# Editing a minibinder against a bacterial Pleckstrin homology domain-containing protein from Nocardioides

Target sequence: MATITVDGLTLRVTFPTREKVLGLVRDYEVPVSAVRGARQVGSWREDLRGLRVGLGLPGVWLLGRWISRGHRQLVALRRNRPAVYVVLRDQKYDELLIETPDPAGILARLPALS

Starting binder: MKLSKEEYEAIKSLIELSKAQNENGEYDEYIINITAEDLKEAKKAAKDRIKELKEEYSESELKDLIDLEAEQLKAYEEEYIKRKKKLKNQ

In silico complex, binder last:
Amino acid sequence: MATITVDGLTLRVTFPTREKVLGLVRDYEVPVSAVRGARQVGSWREDLRGLRVGLGLPGVWLLGRWISRGHRQLVALRRNRPAVYVVLRDQKYDELLIETPDPAGILARLPALS
Amino acid sequence: MKLSKEEYEAIKSLIELSKAQNENGEYDEYIINITAEDLKEAKKAAKDRIKELKEEYSESELKDLIDLEAEQLKAYEEEYIKRKKKLKNQ
């Protein structure tokens, strides 16, 4: 299971070794100051766009990168698991869509997105 | 890392379902407004990450992953060509 944490000044996304391989992804971190805003992921159709690099089982498990017109999303989502949607400024990824058992706890540490 | 037989078959089946849905004008992917640049970037991103993984895993350990990712990228390219051809004929 992918993990998203905020430890004061740093937002980190970490993956189990198997997911790094299956999703063609790496662990990723950014300063919290790079976060423009965050909310819960609504629907996958509304919040995802582009070509997938990695694992995609629609409605079940999405793990990888989504690419559209220079816009990049790092994605780790499973059916029936809550997730946070994080918008970044001037980073490798423009958005993170990451499953977490405690979205409220993560969102409390980040600026709100309207 | 090697995919289990079950994981490989499940992923393979979903790739085939995606191709069939795209041929019928349906989507099983969250893909809108595909450009040639998007396809090029996706191919490079996959290639670069696989090259990095080859530093830690043998080719036999990665074979199923490489084959599945290549098949999916080919399916995207075929869909891009169809949409471009269909739009031109309208």
């Amino acid at each position: 299971m992918a993990t998203i944490t905020v430890d004061g000044l740093t937002l980190r996304v970490t993956f189990p070794t198997r997911e790094k391989v299956l999703g063609l992804v790496r662990d990723y971190e950014v300063p919290v100051s790079a976060v423009r805003g965050a909310r819960q992921v609504g629907s996958w159709r509304e919040d995802l766009r582009g070509l997938r690099v990695g694992l995609g089982l629609p409605g079940v498990w999405l793990l990888g990168r989504w690419i559209s017109r220079g816009h990049r999303q790092l994605v780790a989502l499973r059916r029936n698991r809550p997730a946070v949607y994080v918008v970044l400024r001037d980073q490798k990824y423009d958005e993170l869509l990451i499953e977490t058992p405690d979205p409220a706890g993560i969102l409390a540490r980040l600026p709100a997105l309207s | 890392m090697k995919l289990s037989k079950e994981e490989y078959e499940a992923i393979k089946s979903l790739i085939e379902l995606s191709k069939a849905q795209n041929e019928n004008g349906e989507y099983d992917e969250y893909i809108i407004n595909i450009t040639a640049e998007d396809l090029k970037e996706a191919k490079k991103a996959a290639k670069d990450r696989i090259k990095e993984l080859k530093e830690e895993y043998s080719e036999s350990e990665l074979k199923d992953l490489i084959d599945l990712e290549a098949e999916q990228l080919k399916a995207y390219e075929e869909e891009y060509i169809k949409r471009k051809k269909k739009l031109k004929n309208q």

All structures and binding effects described here were computed, and none was measured.

## Step 1: phenylalanine in place of Tyr76

Phenylalanine in place of Tyr76, in the binder's fourth helix, shifted predicted binding unfavorably. Both rings lay against the target's Leu51 and Arg52, but only tyrosine could hydrogen-bond to the Arg52 backbone. The missing hydroxyl probably explained the decline, and the starting binder remained the parent sequence.

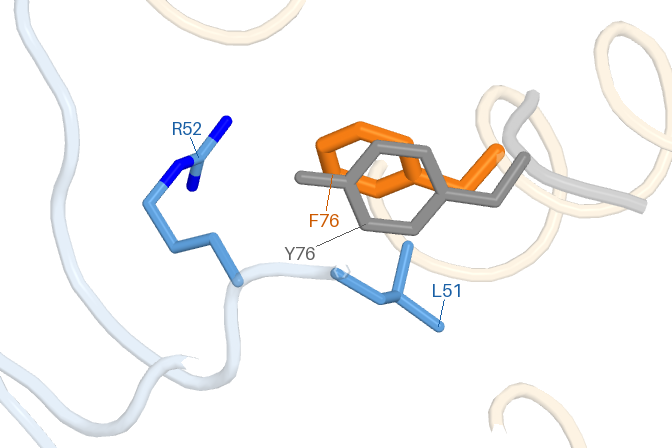
Phenylalanine in place of Tyr76 near target Leu51 and Arg52, with the old side chain gray, the new one orange and target residues blue. Here and below, any dashes link polar atoms that lie close in one sampled model; the text counts only contacts that most of the models share.

## Step 2: glycine in place of Leu53

Carrying glycine in place of Leu53, the binder was predicted to be far weaker than the parent sequence. Leu53, in the third helix, had rested on the target's Val21, whereas the variant could not be placed reliably. Glycine removes that hydrophobic contact and tends to loosen helices, and either effect may have mattered.

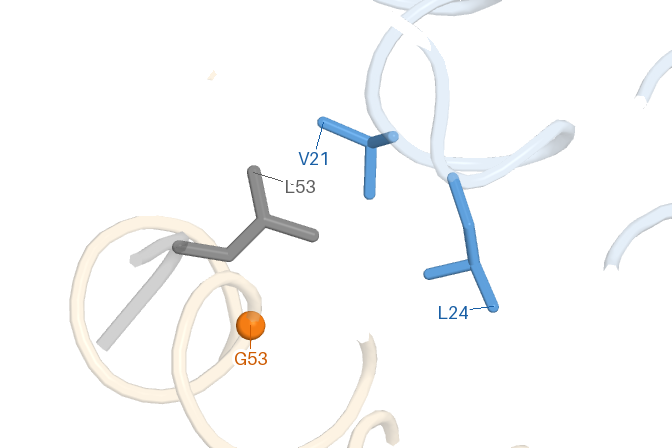
Glycine in place of Leu53, overlaid on the parent's pose near target Val21 and Leu24.

## Step 3: leucine in place of Ala42 and glycine in place of Ala45

With leucine in place of Ala42 and glycine in place of Ala45, computed binding fell sharply. In the parent sequence, Ala42 had touched the target's Leu51, while Ala45 met Val53 and hydrogen-bonded through its backbone to Arg65. No dependable binding arrangement emerged for the variant. Crowding by leucine and helix destabilization by glycine were both plausible, but could not be separated.

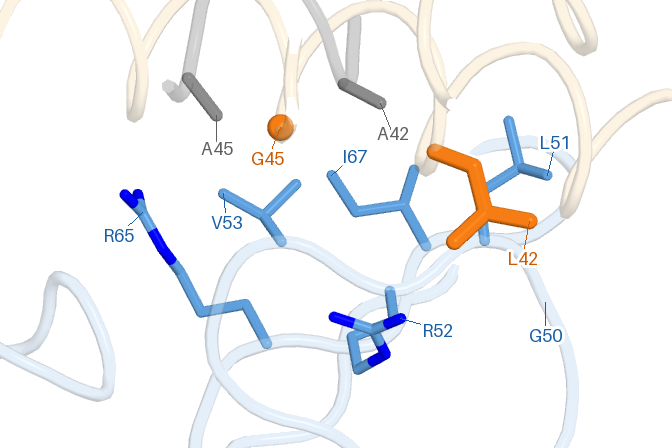
Leucine in place of Ala42 and glycine in place of Ala45, overlaid on the parent's pose near target Leu51, Val53 and Arg65.

## Step 4: aspartate in place of Glu29

The predicted outcome of aspartate in place of Glu29 was essentially no change in target engagement. This second-helix position exchanged a salt bridge with the target's Arg52 for one with Arg45. With another arginine in reach, the shorter acid apparently served equally well. The edit was not kept.

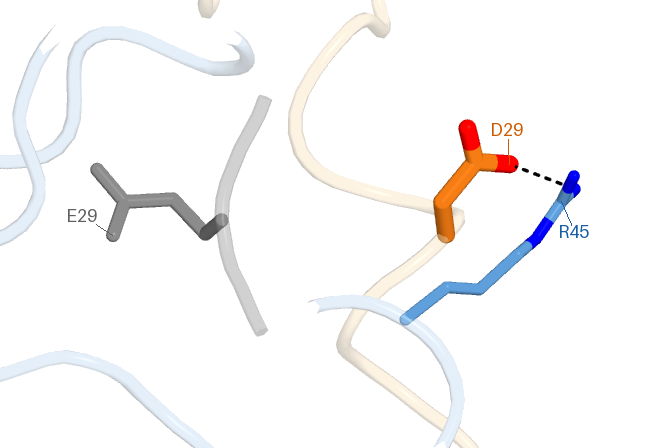
Aspartate in place of Glu29 near target Arg45, with the old binder overlaid on the new pose.

## Step 5: serine in place of Thr35

Introducing serine in place of Thr35 gave no appreciable shift in modelled binding. The binder's loop threonine had leaned against the target's Arg69, while serine found no lasting partner. That contact seemed dispensable, although rearranged contacts along the first helix may have compensated. The parent sequence kept threonine.

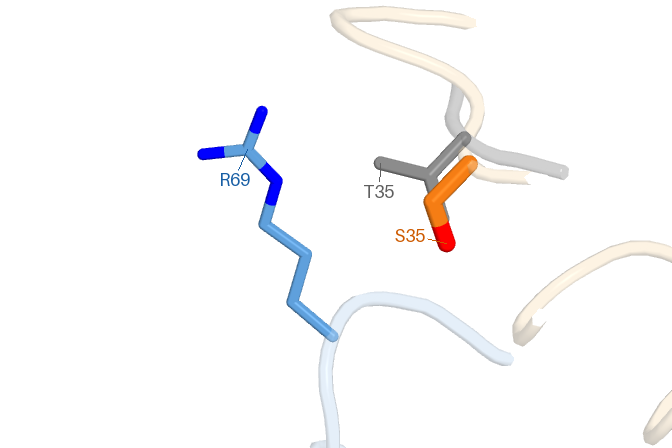
Serine in place of Thr35 near target Arg69.

## Step 6: tryptophan in place of Arg49

Tryptophan in place of the binder's Arg49 moved predicted binding far below that of the parent sequence. The third-helix arginine had lain along the target's Leu24 and Arg26 and hydrogen-bonded to the Val25 backbone, despite the like charge of Arg26. The variant's position on the target was uncertain. A broad, rigid ring probably could not reproduce arginine's slender reach and polar tip.

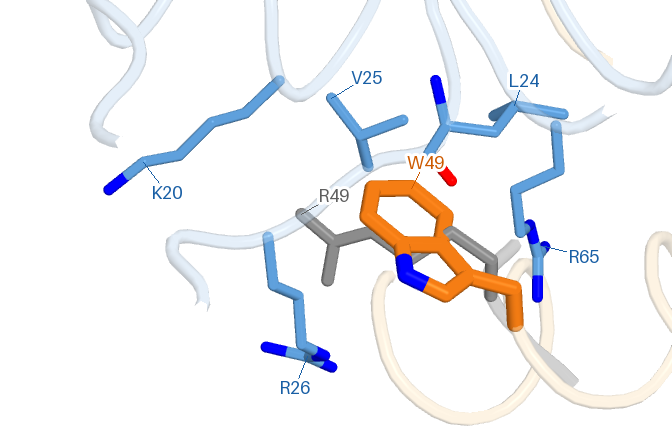
Tryptophan in place of the binder's Arg49 near target Leu24, Val25 and Arg26.

## Step 7: tryptophan in place of Tyr76

With tryptophan in place of Tyr76, the binder was expected to bind more weakly than the parent sequence. The larger ring still covered the target's Leu51 and Arg52 but made no hydrogen bond to the Arg52 backbone. As with phenylalanine, aromatic contact alone appeared insufficient.

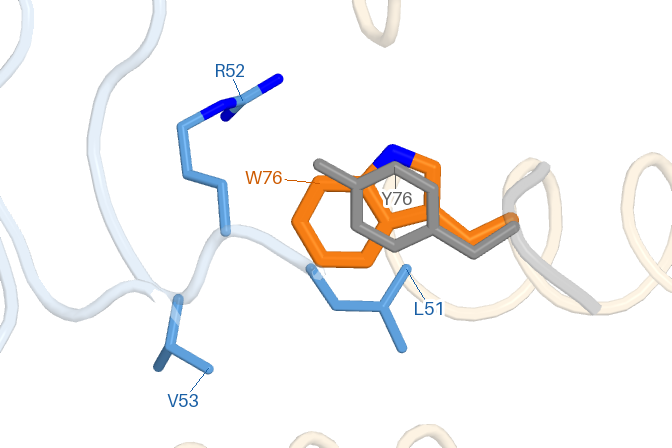
Tryptophan in place of Tyr76 near target Leu51, Arg52 and Val53.

## Step 8: glutamate in place of Gln72

Glutamate in place of Gln72 brought predicted binding down relative to the parent sequence. In the fourth helix, glutamine's hydrogen bond to the target's Arg52 became a salt bridge with added side-chain contact. However, the binder's Tyr76 lost its bond to the Arg52 backbone, which may have cost more than the charge pairing returned.

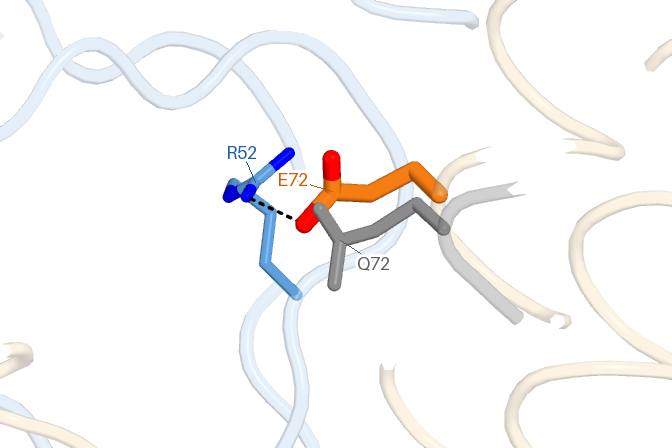
Glutamate in place of Gln72 near target Arg52.

## Step 9: tyrosine in place of Asp38

The computed result of tyrosine in place of Asp38 was a large loss of engagement. This third-helix aspartate had fitted against the target's Leu51 and Ser68 and hydrogen-bonded to the Arg69 backbone. The variant had no trustworthy bound structure. A small acid suits an exposed backbone amide, and tyrosine was probably too bulky to do the same job.

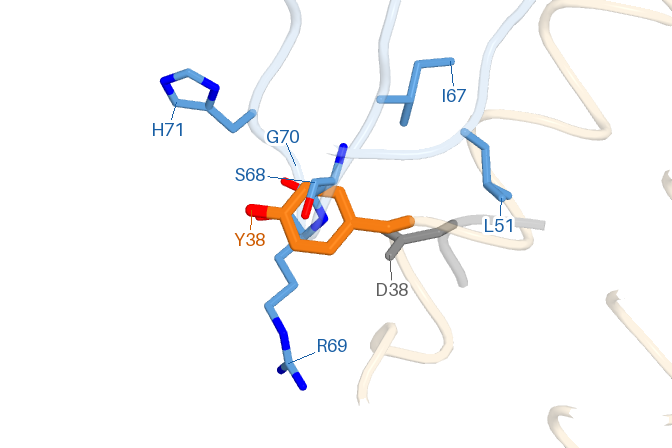
Tyrosine in place of Asp38, overlaid on the parent's pose near target Leu51, Ser68 and Arg69.

## Step 10: phenylalanine in place of Leu14

Introducing phenylalanine in place of Leu14 improved predicted binding. From the first helix, leucine had reached only the target's Leu57, whereas the ring also met Leu22 and Trp61. Nearby, the binder's Ile11 gained contact with the target's Arg18 and Val21, though Glu7 lost its salt bridge to Arg18. Fuller coverage of a hydrophobic patch likely accounted for the gain, and this variant became the parent sequence.

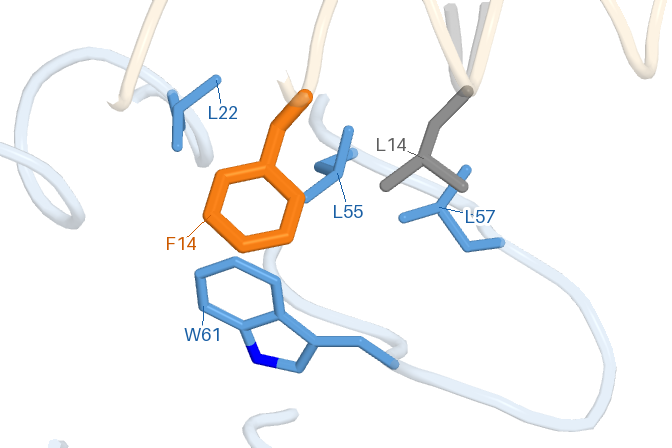
Phenylalanine in place of Leu14 near target Leu22, Leu57 and Trp61, with the old binder overlaid on the new pose.

## Step 11: glutamate in place of Tyr76

Glutamate in place of Tyr76, when placed in the new parent sequence, shifted modelled binding steeply downward. Tyrosine had supplied contact with the target's Leu51 and Arg52 plus a bond to the Arg52 backbone, and the variant could not be positioned with confidence. Losing the ring as well as the hydroxyl may explain why glutamate fared worse than the aromatic replacements.

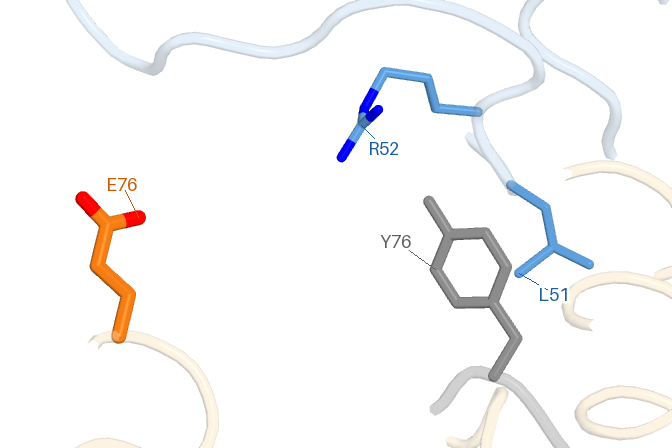
Glutamate in place of Tyr76, overlaid on the parent's pose near target Leu51 and Arg52.

## Step 12: tyrosines in place of Ala45 and Ala46

Carrying tyrosines in place of Ala45 and Ala46, the binder was predicted to be weaker than the parent sequence. Tyr45 contacted the target's Val53 and Arg65 and bonded to the Leu24 backbone, but lost alanine's backbone bond to Arg65. Tyr46 pressed against the target's Leu24, which alanine had only grazed. Farther away, the binder's Tyr30 lost contact with the target's Leu48 and its backbone bond to Gly50. The added bulk may have unseated the binder, though neither tyrosine could be singled out.

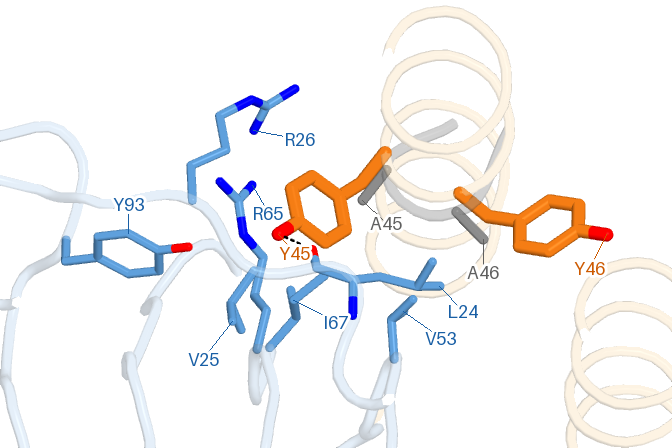
Tyrosines in place of Ala45 and Ala46 near target Leu24, Val53 and Arg65.

## Step 13: serine in place of Glu69

With serine in place of Glu69, computed binding rose above that of the parent sequence. The fourth-helix glutamate had touched the target's Leu24 and bonded to the Gly54 backbone, while serine bonded to the Val21 backbone instead. First-helix contacts shifted too, with both gains and losses. A small, neutral side chain may have suited these largely nonpolar surroundings better than a charge, although the contacts did not settle the cause. The edit was carried forward.

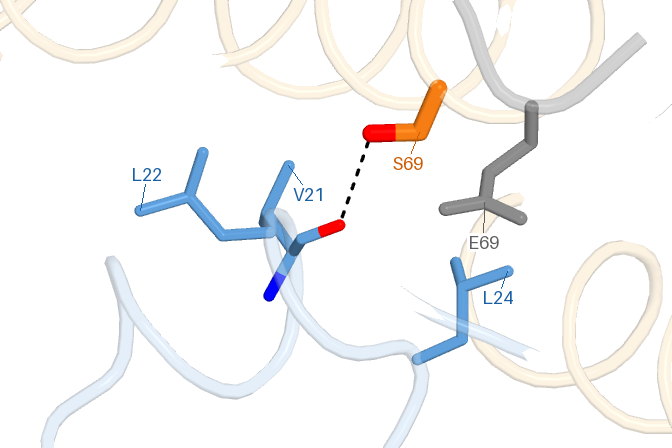
Serine in place of Glu69 near target Val21, Leu22 and Leu24, with the old binder overlaid on the new pose.

## Step 14: phenylalanine in place of Gln21 and glutamate in place of Ile32

The predicted effect of phenylalanine in place of Gln21 and glutamate in place of Ile32 was an improvement. In the first helix, Phe21 settled against the target's Leu57 and Pro58, which glutamine had scarcely reached. Glu32 formed a salt bridge with the target's Arg49 from a loop position that had lacked a stable partner. Each matched the local chemistry, but their individual contributions were unknown. Both entered the parent sequence.

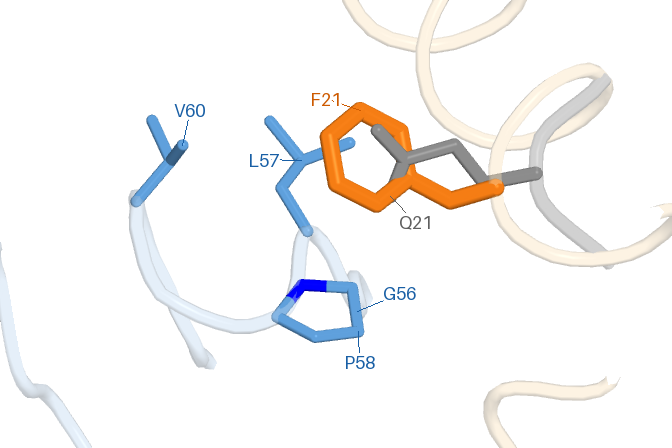
Phenylalanine in place of Gln21 near target Gly56, Leu57 and Pro58.

## Step 15: glutamine in place of Ala45

Introducing glutamine in place of Ala45 left expected binding about where it was. Glutamine preserved alanine's contact with the target's Val53 and its backbone bond to Arg65, adding contact with Arg65 and Ile67 and a further hydrogen bond to Arg65. The position evidently had room for a flexible side chain, but the contacts did not explain the lack of benefit. Alanine stayed.

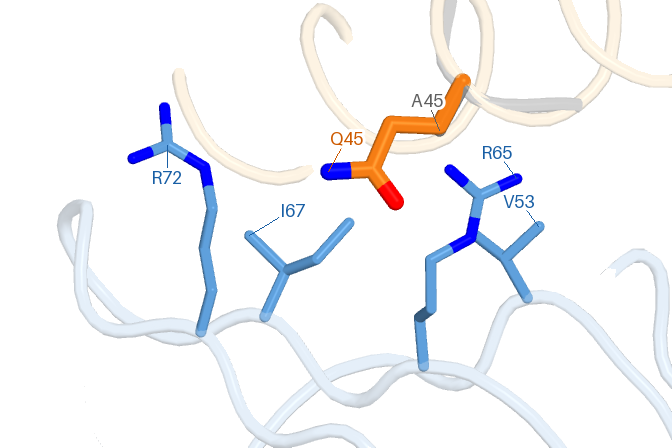
Glutamine in place of Ala45 near target Val53, Arg65 and Ile67.

## Step 16: phenylalanine in place of Leu65

Phenylalanine in place of Leu65 shifted predicted binding far below that of the parent sequence. The fourth-helix leucine had nestled against the target's Val21 and Leu24. The ring kept Val21 but traded Leu24 for Leu22, and the binder's Tyr57 lost touch with Val21. Phenylalanine probably disrupted an already well-fitted cluster, and it was not kept.

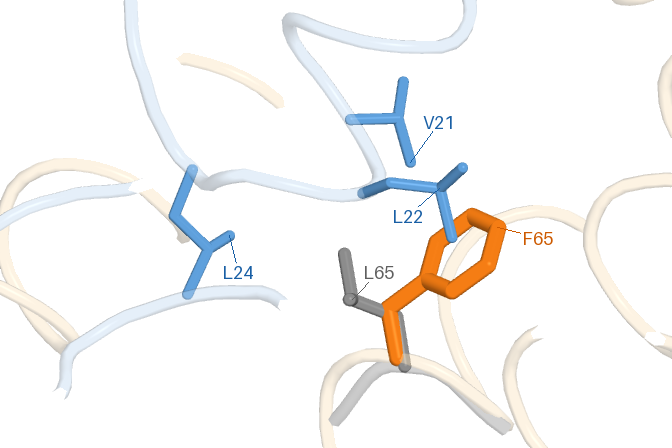
Phenylalanine in place of Leu65 near target Val21, Leu22 and Leu24.

## The final design and the target's preferences

The best design came from step 14 and carried Phe14, Phe21, Glu32 and Ser69. It was predicted to bind far better than the starting binder, with a confidently modelled interface.

Final binder: MKLSKEEYEAIKSFIELSKAFNENGEYDEYIENITAEDLKEAKKAAKDRIKELKEEYSESELKDLIDLSAEQLKAYEEEYIKRKKKLKNQ

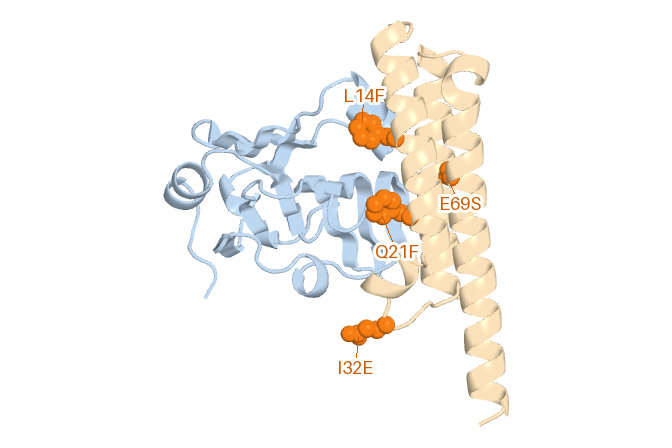
The final complex, with the target pale blue, the binder pale orange and side chains that differ from the start as orange spheres.

The predictions favored broad hydrophobic cover from the binder's first helix, with Phe14 over the target's Leu22, Leu57 and Trp61, and Phe21 over Leu57 and Pro58. Around the target's Val21 and Leu24, they favored keeping binder Leu53 and Leu65, with a small, neutral serine at 69. The target's Leu51 was enclosed by binder residues including Ile31, Ile34, Leu39 and Ala42.

Hydrogen bonds to the target's backbone also appeared to carry the interface, favoring Tyr76, Asp38 and Arg49 on the binder, along with Tyr30, which was never edited. Binder acids at 29, 32, 41 and 52 paired with target arginines, although the support for Glu32 came only jointly with Phe21.

The predictions argued against replacing Tyr76, putting an acid at 72, introducing glycine at 53, or placing large rings at 38, 49 or 65. Both paired edits involving Ala45 were also disfavored. Overall, they favored filling open hydrophobic surface while preserving the existing backbone hydrogen bonds.